Editing a nanobody against Klebsiella TolA

The nanobody covers a surface of Klebsiella TolA, a cell envelope integrity protein, that combines a helical face, the edge of a strand and the loops beside them. Small nonpolar side chains make up much of it, with charged residues among them. All structures and binding outcomes here come from computation, and none from measurement.

Target sequence: MTCLFAPSLGNLGSPTFPPEHSKIVVYAAQIRNAIVAEMYEPDAYKGKACSIRIYLQPDGSVNSATAKEGDAKLCKAAISAITRAKIPAAPDNETYQRVKNAALDFRL

Starting nanobody: QVQLVETGGGLVQPGGSLRLSCTASGFTFGLNIETWYRQAPGKQRELVAVIVSWIDETNYTDSVRGRFTISRDNTKNMVYLQMNSLKPEDTAVYYCNVLGTSSWGQGTQVTVSS

Computed backbone of the complex, before any changes:
């Protein structure tokens, strides 16, 4: 299993997570990484922001993505990235329930 | 490049309280997962608390649960750690971090002693 949060830090920098929440944090990071991978030319939006509400399905597909506020061009780019993102399925129902309705803040 | 600055540490007596602050500046991408860690002399750095504000999720290591509270002010891009009922075992340098970055601040010293 690939852990996206486990950097190659020595004893001083090795992060560990409490066991009961590591699945939720790991999945949140997978969502983030999937969306970031689809953001092109982020420097074009430096200093811009966009707030987007998303609703996910258990299989990771995006049911809806709605811009609430922000720079029109960044919001369009962010919704496009969210739509293209290959978000993995939630590992279980508990995790899905915690992440299914998310308020994303794109600030570049 | 994210710059992290921890403040709010100090010397307190057992049972006392402190509020730590973490200011993040520089480029951020959103969807952040913010954490507090601590490191006592001769010990490994350990996770204290995590917040995933964009899904309203917080969690704590068992030794601080019920005494410490992590929170975030999204408008100021600041993260806080409210520490109550402090014990000598809480003595450490406290660091905030954004998960997935290699950047660390200098930390802020918390010393709990009579």
């Amino acid at each position: 299993m690939t852990c996206l949060f486990a950097p190659s830090l020595g004893n001083l920098g090795s992060p560990t997570f409490p066991p009961e929440h590591s699945k939720i944090v790991v999945y949140a990071a997978q969502i983030r990484n999937a969306i970031v991978a689809e953001m092109y030319e982020p420097d074009a939006y430096k200093g811009k922001a966009c707030s987007i509400r998303i609703y996910l399905q258990p299989d990771g597909s995006v049911n809806s993505a709605t811009a609430k506020e922000g720079d029109a061009k960044l919001c369009k780019a962010a919704i496009s990235a969210i739509t293209r993102a290959k978000i993995p399925a939630a590992p279980d129902n508990e995790t899905y329930q915690r992440v299914k309705n998310a308020a994303l803040d794109f600030r570049l | 490049q994210v710059q992290l600055v921890e403040t709010g540490g100090g010397l307190v007596q057992p049972g006392g309280s402190l509020r730590l602050s973490c200011t993040a500046s520089g480029f951020t991408f959103g969807l952040n997962i913010e954490t507090w860690y601590r490191q006592a002399p001769g010990k490994q750095r350990e996770l204290v608390a995590v917040i995933v504000s964009w899904i309203d999720e917080t969690n704590y290591t068992d030794s601080v649960r019920g005494r410490f509270t992590i929170s975030r002010d999204n408008t100021k891009n600041m993260v806080y750690l409210q520490m109550n009922s402090l014990k000598p075992e809480d003595t450490a340098v406290y660091y905030c971090n954004v998960l997935g970055t290699s950047s660390w601040g200098q930390g802020t010293q918390v010393t709990v002693s009579s």

Both chains are numbered sequentially, without an antibody numbering scheme. At the start, CDR1 lies across the target's helix from Ala28 to Val36 and reaches Leu104 and Leu108. CDR2 covers target residues from His21 to Ile31, as well as Arg98, Val99, Ala102 and Leu104. CDR3 and the framework meet the target's Phe17. Each design is made from the current lead and compared with it.

Design 1. T28Y with V52S comes out behind in the prediction. In CDR1, Tyr28 turns a glancing contact with the target's Arg107 into packing and a backbone hydrogen bond. In CDR2, Ser52 gives up valine's light touch on the target's Val25 and Ala28. The binder shifts, and its Val50 also loses Val25. A polar serine may suit this nonpolar patch poorly, but the two edits cannot be separated.

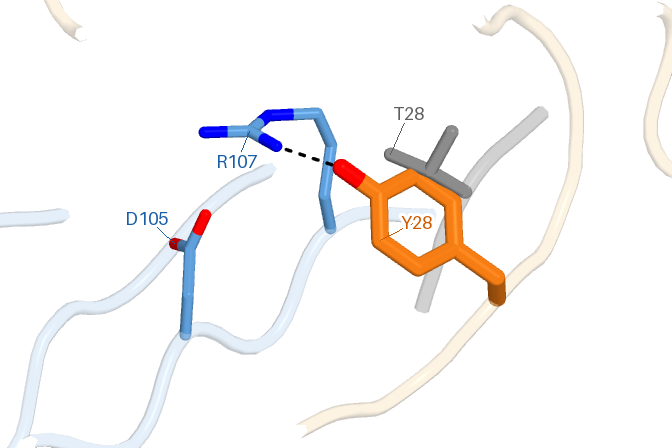
T28Y near target Asp105 and Arg107, with the old side chain gray, the new one orange and target residues blue. These views use one predicted model apiece and draw its polar contacts as dashes; the text follows the consensus of the predictions, so the two can differ.

Design 2. With I33Y and T58A, predicted affinity decreases sharply, and no reliable binding pose emerges. Ile33 of CDR1 normally rests on the target's Ala28 and Ala29, whereas Thr58 of CDR2 has no stable contact. Tyrosine may be too bulky against the helix, though T58A could contribute.

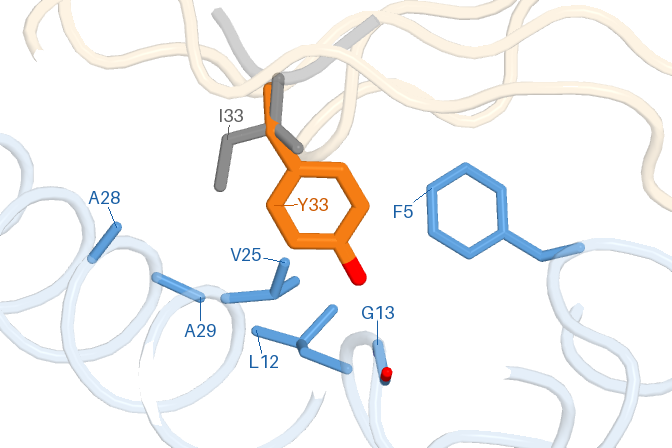
I33Y with target Val25, Ala28, Ala29 and nearby residues.

Design 3. V52L alone is far inferior by the score. Val52 only grazes the target's Val25 and Ala28, yet with leucine the complex can no longer be modelled confidently. The longer side chain may not fit, or valine may help shape CDR2. A residue with little contact is not necessarily free to change.

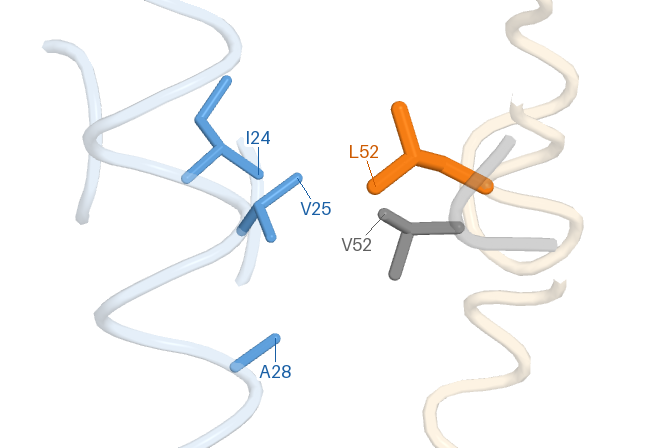
V52L beside target Ile24, Val25 and Ala28.

Design 4. T28M leaves predicted binding about the same, so the starting design remains the current lead. The pose moves, but methionine merely brushes the target's Arg107 and Leu108, as threonine does. Its extra length finds nothing substantial to rest on.

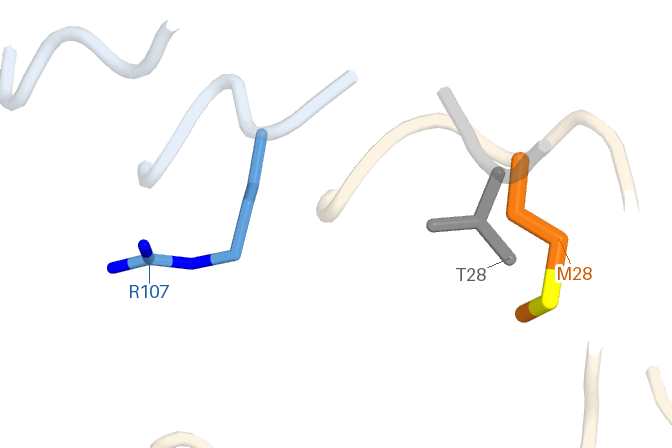
T28M near target Arg107.

Design 5. I33F is predicted to weaken binding. Phe33 keeps the target's Ala28 and Ala29 and adds Val25, while the binder changes position. The added contact does not explain the loss. As with tyrosine, a ring may be hard to accommodate here.

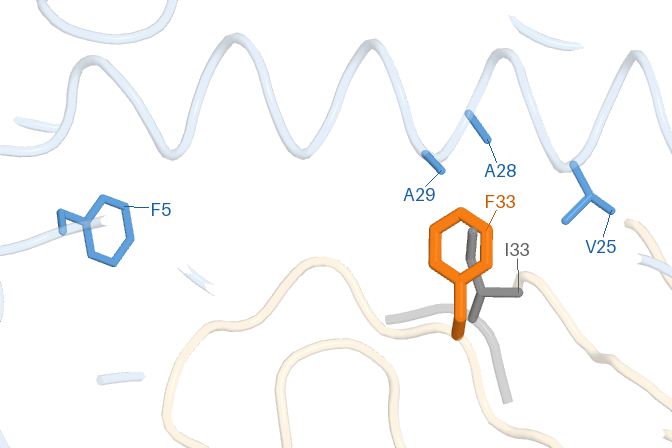
I33F with target Phe5, Val25, Ala28 and Ala29.

Design 6. F27M with T58V is roughly level with the current lead in the prediction and is not kept. In a shifted pose, Met27 loses the phenylalanine's packing against the target's Leu108, and position 58 still has no lasting contact. This suggests that the ring at position 27 is dispensable.

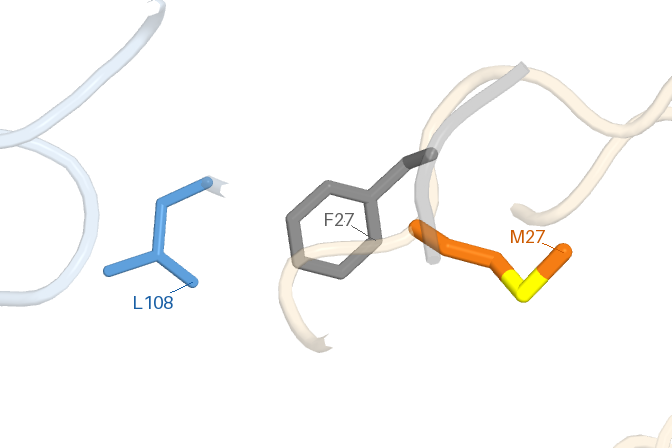
F27M near target Leu108.

Design 7. With L99F in CDR3, the modelled interface improves, and this becomes the current lead. Leucine packs only against the target's Phe17, while phenylalanine also reaches Phe5, Ala29, Arg32 and Asn33. The broad ring plausibly helps by spanning the space between loop and helix. As the binder resettles, its Phe29 gains the target's Pro42, and its Leu31 forms a backbone hydrogen bond with Asp105.

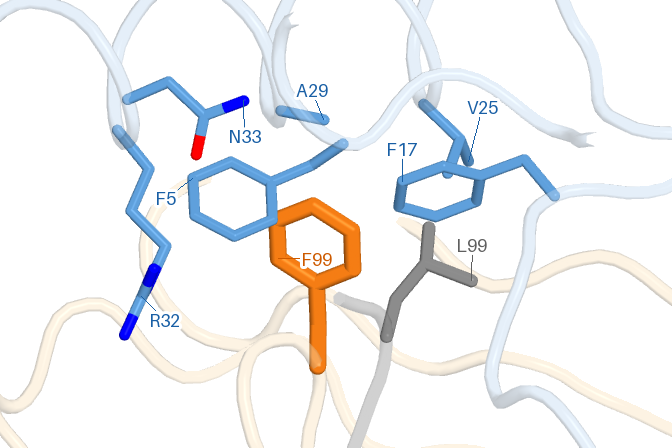
L99F among target Phe5, Phe17, Val25, Ala29, Arg32 and Asn33.

Design 8. I33L comes out far behind in the prediction. Leu33 still covers the target's Phe17 and Ala29 and adds Ala28, but the rest of CDR1 rearranges. The binder's Leu31 loses hydrogen bonds to the target's Arg32 and Asp105, and Phe29 leaves Pro42. New contacts, including a backbone bond from the binder's Gly30 to Asp105, do not compensate. Since leucine and isoleucine are isomers, shape probably matters here as well as size.

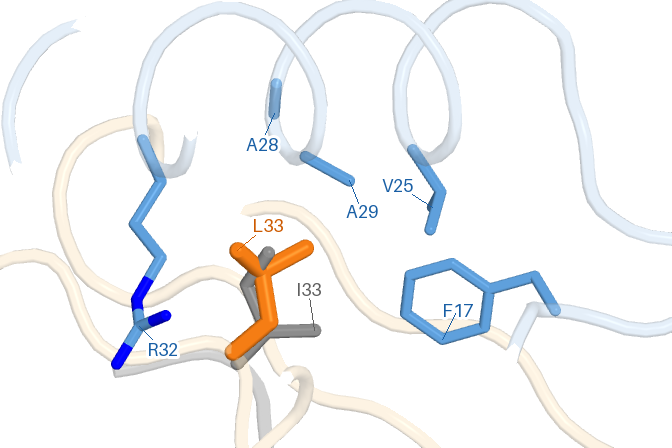
I33L with target Phe17, Val25, Ala28, Ala29 and Arg32.

Design 9. I55D with N97V is predicted to weaken binding greatly, leaving no dependable pose. In the current lead, Ile55 of CDR2 sits against the target's Val99, and Asn97 of CDR3 just skims Pro15. Placing a charge against valine is a plausible cost, but either edit could be responsible.

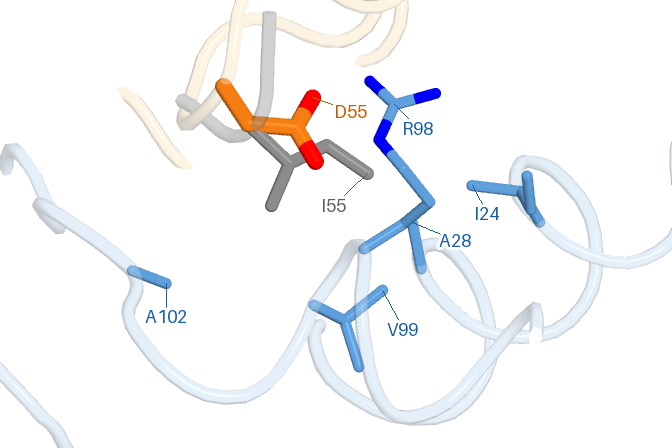
I55D near target Arg98, Val99 and Ala102, with the variant superimposed on the earlier design's pose.

Design 10. With I55A alone, the modelled interface deteriorates severely. Alanine no longer reaches the target's Val99 and only grazes Arg98. The binder moves, its Ile33 and Phe99 both lose the target's Phe17, and Leu31 loses its bond to Asp105. No charge is introduced this time, so nonpolar bulk at position 55 appears to hold the wider interface in place.

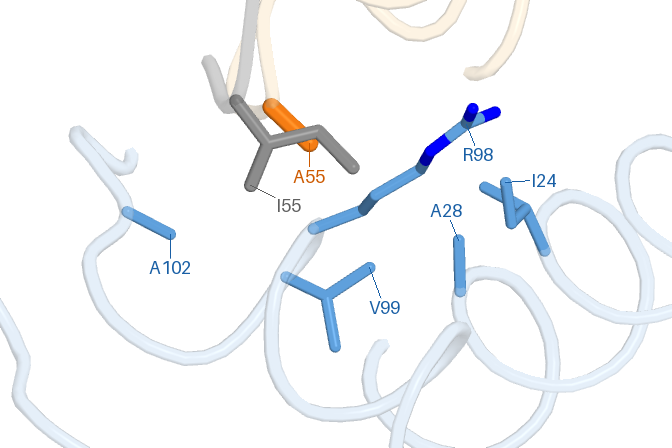
I55A near target Ile24, Arg98, Val99 and Ala102.

Design 11. E57Y in CDR2 is superior by the score and joins L99F in the current lead. Glutamate packs on the target's Ile24 and forms a salt bridge with Arg98. Tyrosine gives up that charge pair, but lies against His21, Ile24, Val25 and Arg98 and hydrogen bonds with His21, including its backbone. The pose adjusts, trading Leu31's hydrogen bonds for packing elsewhere, such as the binder's Val50 on the target's Phe17. Broad coverage seems worth more here than an exposed salt bridge.

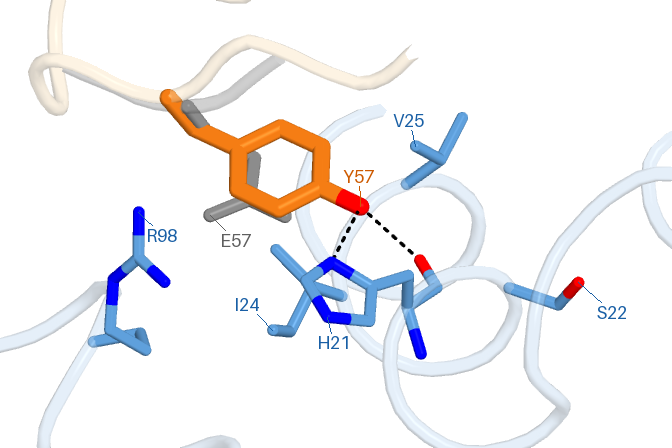
E57Y with target His21, Ser22, Ile24, Val25 and Arg98.

Design 12. Predicted affinity decreases with F27I and Y57V. Ile27 leaves the target's Leu108 and hardly reaches Asp43. Val57 retains only Ile24 and has no hydroxyl to bond with His21, while the binder's Phe99 loses Val25 and a hydrogen bond to Arg32. Since design 6 tolerates losing the ring at position 27, removing the tyrosine is the likelier cause.

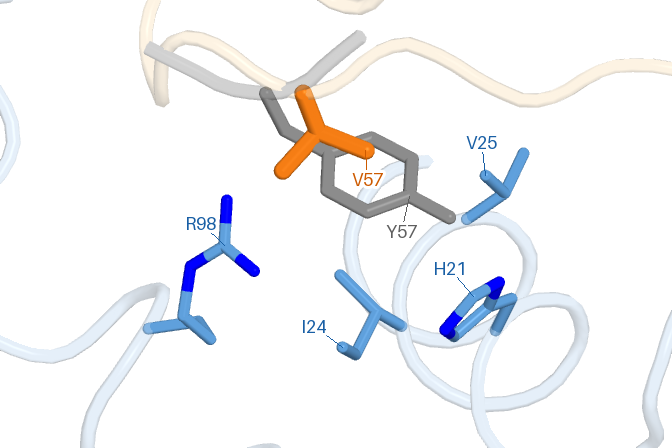
Y57V beside target His21, Ile24, Val25 and Arg98.

Design 13. F27N with W54F comes out ahead in the prediction, and both edits are carried forward. Asn27 makes no stable target contact. In CDR2, Phe54 keeps tryptophan's packing on the target's Ala28 and Leu104 and its backbone bond with Ala103, but loses Ile31 and Ala102. New hydrogen bonds link the backbones of binder Phe29 and target Arg107, and join framework Asn74 to target Asp105. Smaller side chains may let the binder settle along the strand, though neither edit can be credited alone.

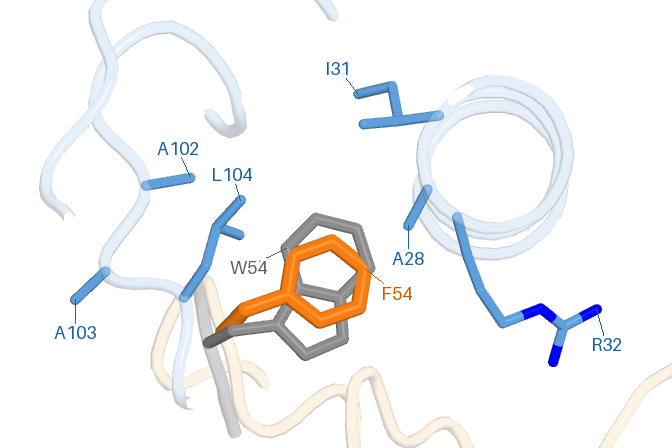
W54F among target Ala28, Ile31, Arg32, Ala102, Ala103 and Leu104.

Design 14. G30D with F99M is inferior by the score. Asp30 in CDR1 gains a salt bridge with the target's Arg32, where glycine only brushes Asp105 and Arg107. Met99, however, keeps just Ala29, losing Val25, Val26 and the hydrogen bond to Arg32. The pose shifts, and the binder's Phe29 loses its backbone bond with Arg107. Losing either the ring or glycine's flexibility could outweigh the new charge pair.

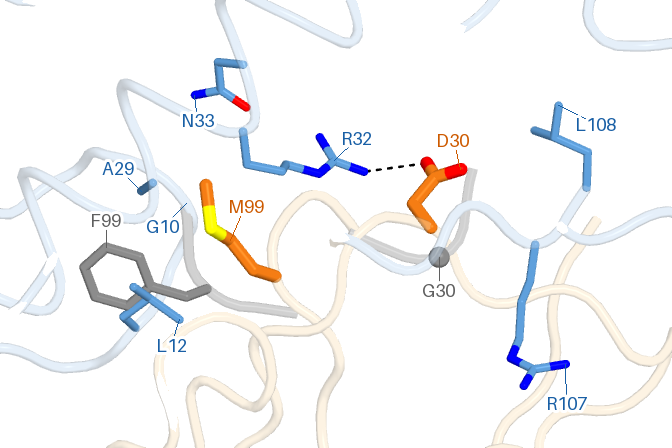
F99M and G30D with target Ala29, Arg32, Asn33, Arg107 and nearby residues.

Design 15. V50I in CDR2 makes little difference to predicted affinity and is not kept. Isoleucine retains the target's Val25 and adds Phe17, and the binder's Asn74 gains packing on Asp105. There appears to be room for the extra carbon, but no clear benefit.

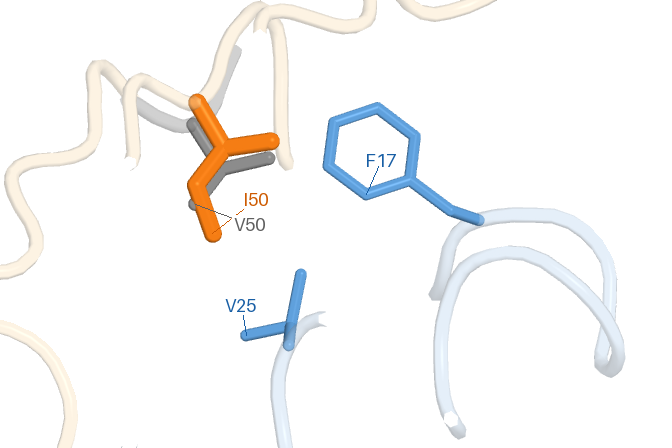
V50I with target Phe17 and Val25.

Design 16. With L31Q and N59W, the modelled interface deteriorates. Leu31 nestles among the target's Arg32, Ile35, Leu104 and Phe106, whereas polar glutamine holds none of them, and the binder's Phe29 also loses Val36. In CDR2, Trp59 trades asparagine's hydrogen bond with the target's His21 for wider packing across Phe17, Pro18 and His21. Vacating the leucine's largely nonpolar pocket is the probable cost, although the edits are only tested together.

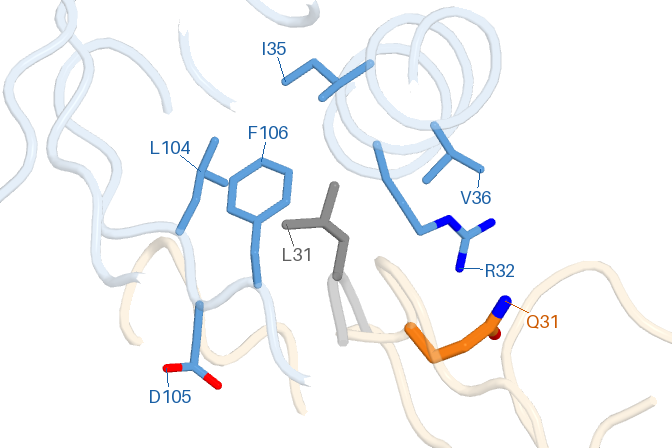
L31Q among target Arg32, Ile35, Val36, Leu104, Asp105 and Phe106.

Design 17. T28F with F29Y is predicted to strengthen binding, and both edits are kept. The binder shifts, and the two positions exchange roles. Phe28, replacing a threonine with no stable contact, takes over the target's Val36, Met39, Pro42 and Leu108 from position 29 and adds Phe106. Tyr29 lies against Arg107 and Leu108, and both residues form backbone hydrogen bonds with Arg107. The binder's Tyr57 loses its packing and side-chain bond with His21. The gain may come from filling the nonpolar patch while pairing more closely with the strand, and it belongs to the two edits together.

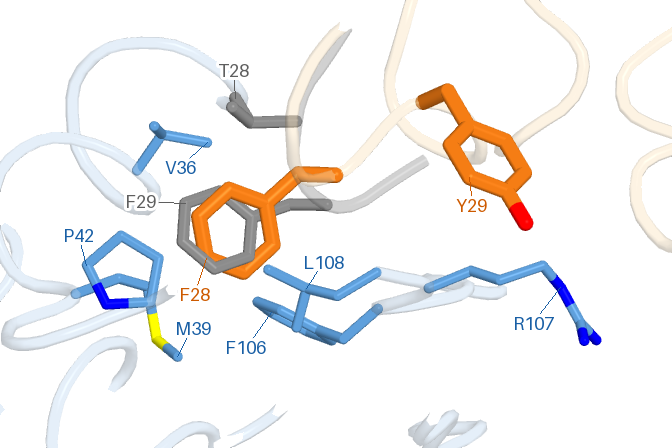
F29Y and T28F with target Val36, Met39, Pro42, Phe106, Arg107 and Leu108, with the old binder superimposed on the new pose.

Design 17 is the best overall, carrying F27N, T28F, F29Y, W54F, E57Y and L99F. It comes out far ahead of the starting nanobody in the prediction, and its interface is modelled with confidence.

Final nanobody: QVQLVETGGGLVQPGGSLRLSCTASGNFYGLNIETWYRQAPGKQRELVAVIVSFIDYTNYTDSVRGRFTISRDNTKNMVYLQMNSLKPEDTAVYYCNVFGTSSWGQGTQVTVSS

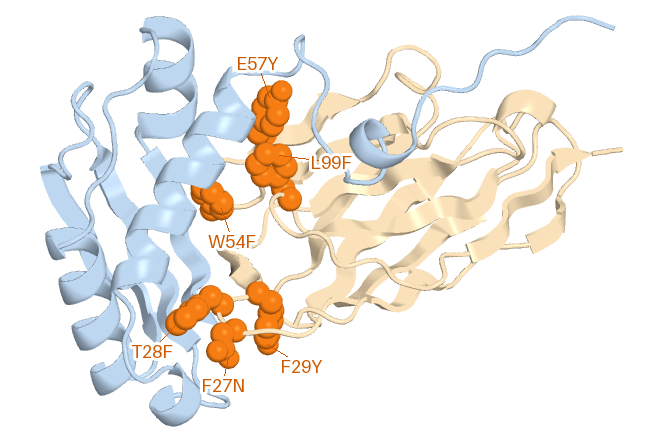
The final complex, with the target pale blue, the binder pale orange and side chains that differ from the start as orange spheres.

Against this surface of TolA, the predictions favor well-fitted nonpolar side chains, supported by backbone hydrogen bonds to the target's Ala103 and Arg107. In CDR1, they favor an aromatic ring on the Val36, Met39 and Pro42 patch, best supplied by Phe28 paired with Tyr29, along with Leu31 against Leu104 and Phe106, and Ile33 on the helix alanines. In CDR2, they favor compact Val52, Phe54 in combination with Asn27, bulky nonpolar Ile55 against the target's Val99, and Tyr57 across Ile24, Val25 and Arg98. In CDR3, they favor Phe99 between the target's Phe17 and Ala29. Position 27 needs no ring, and position 50 accepts valine or isoleucine.

The predictions argue against leucine or rings at position 33, leucine at 52 and alanine at 55. Less certainly, because these edits come in pairs, they also disfavor polar replacements at 31, 52 and 55 and removing the rings at 57 and 99. An extra contact or salt bridge is no guarantee of better predicted binding, so each edit should be judged by what happens across the whole interface.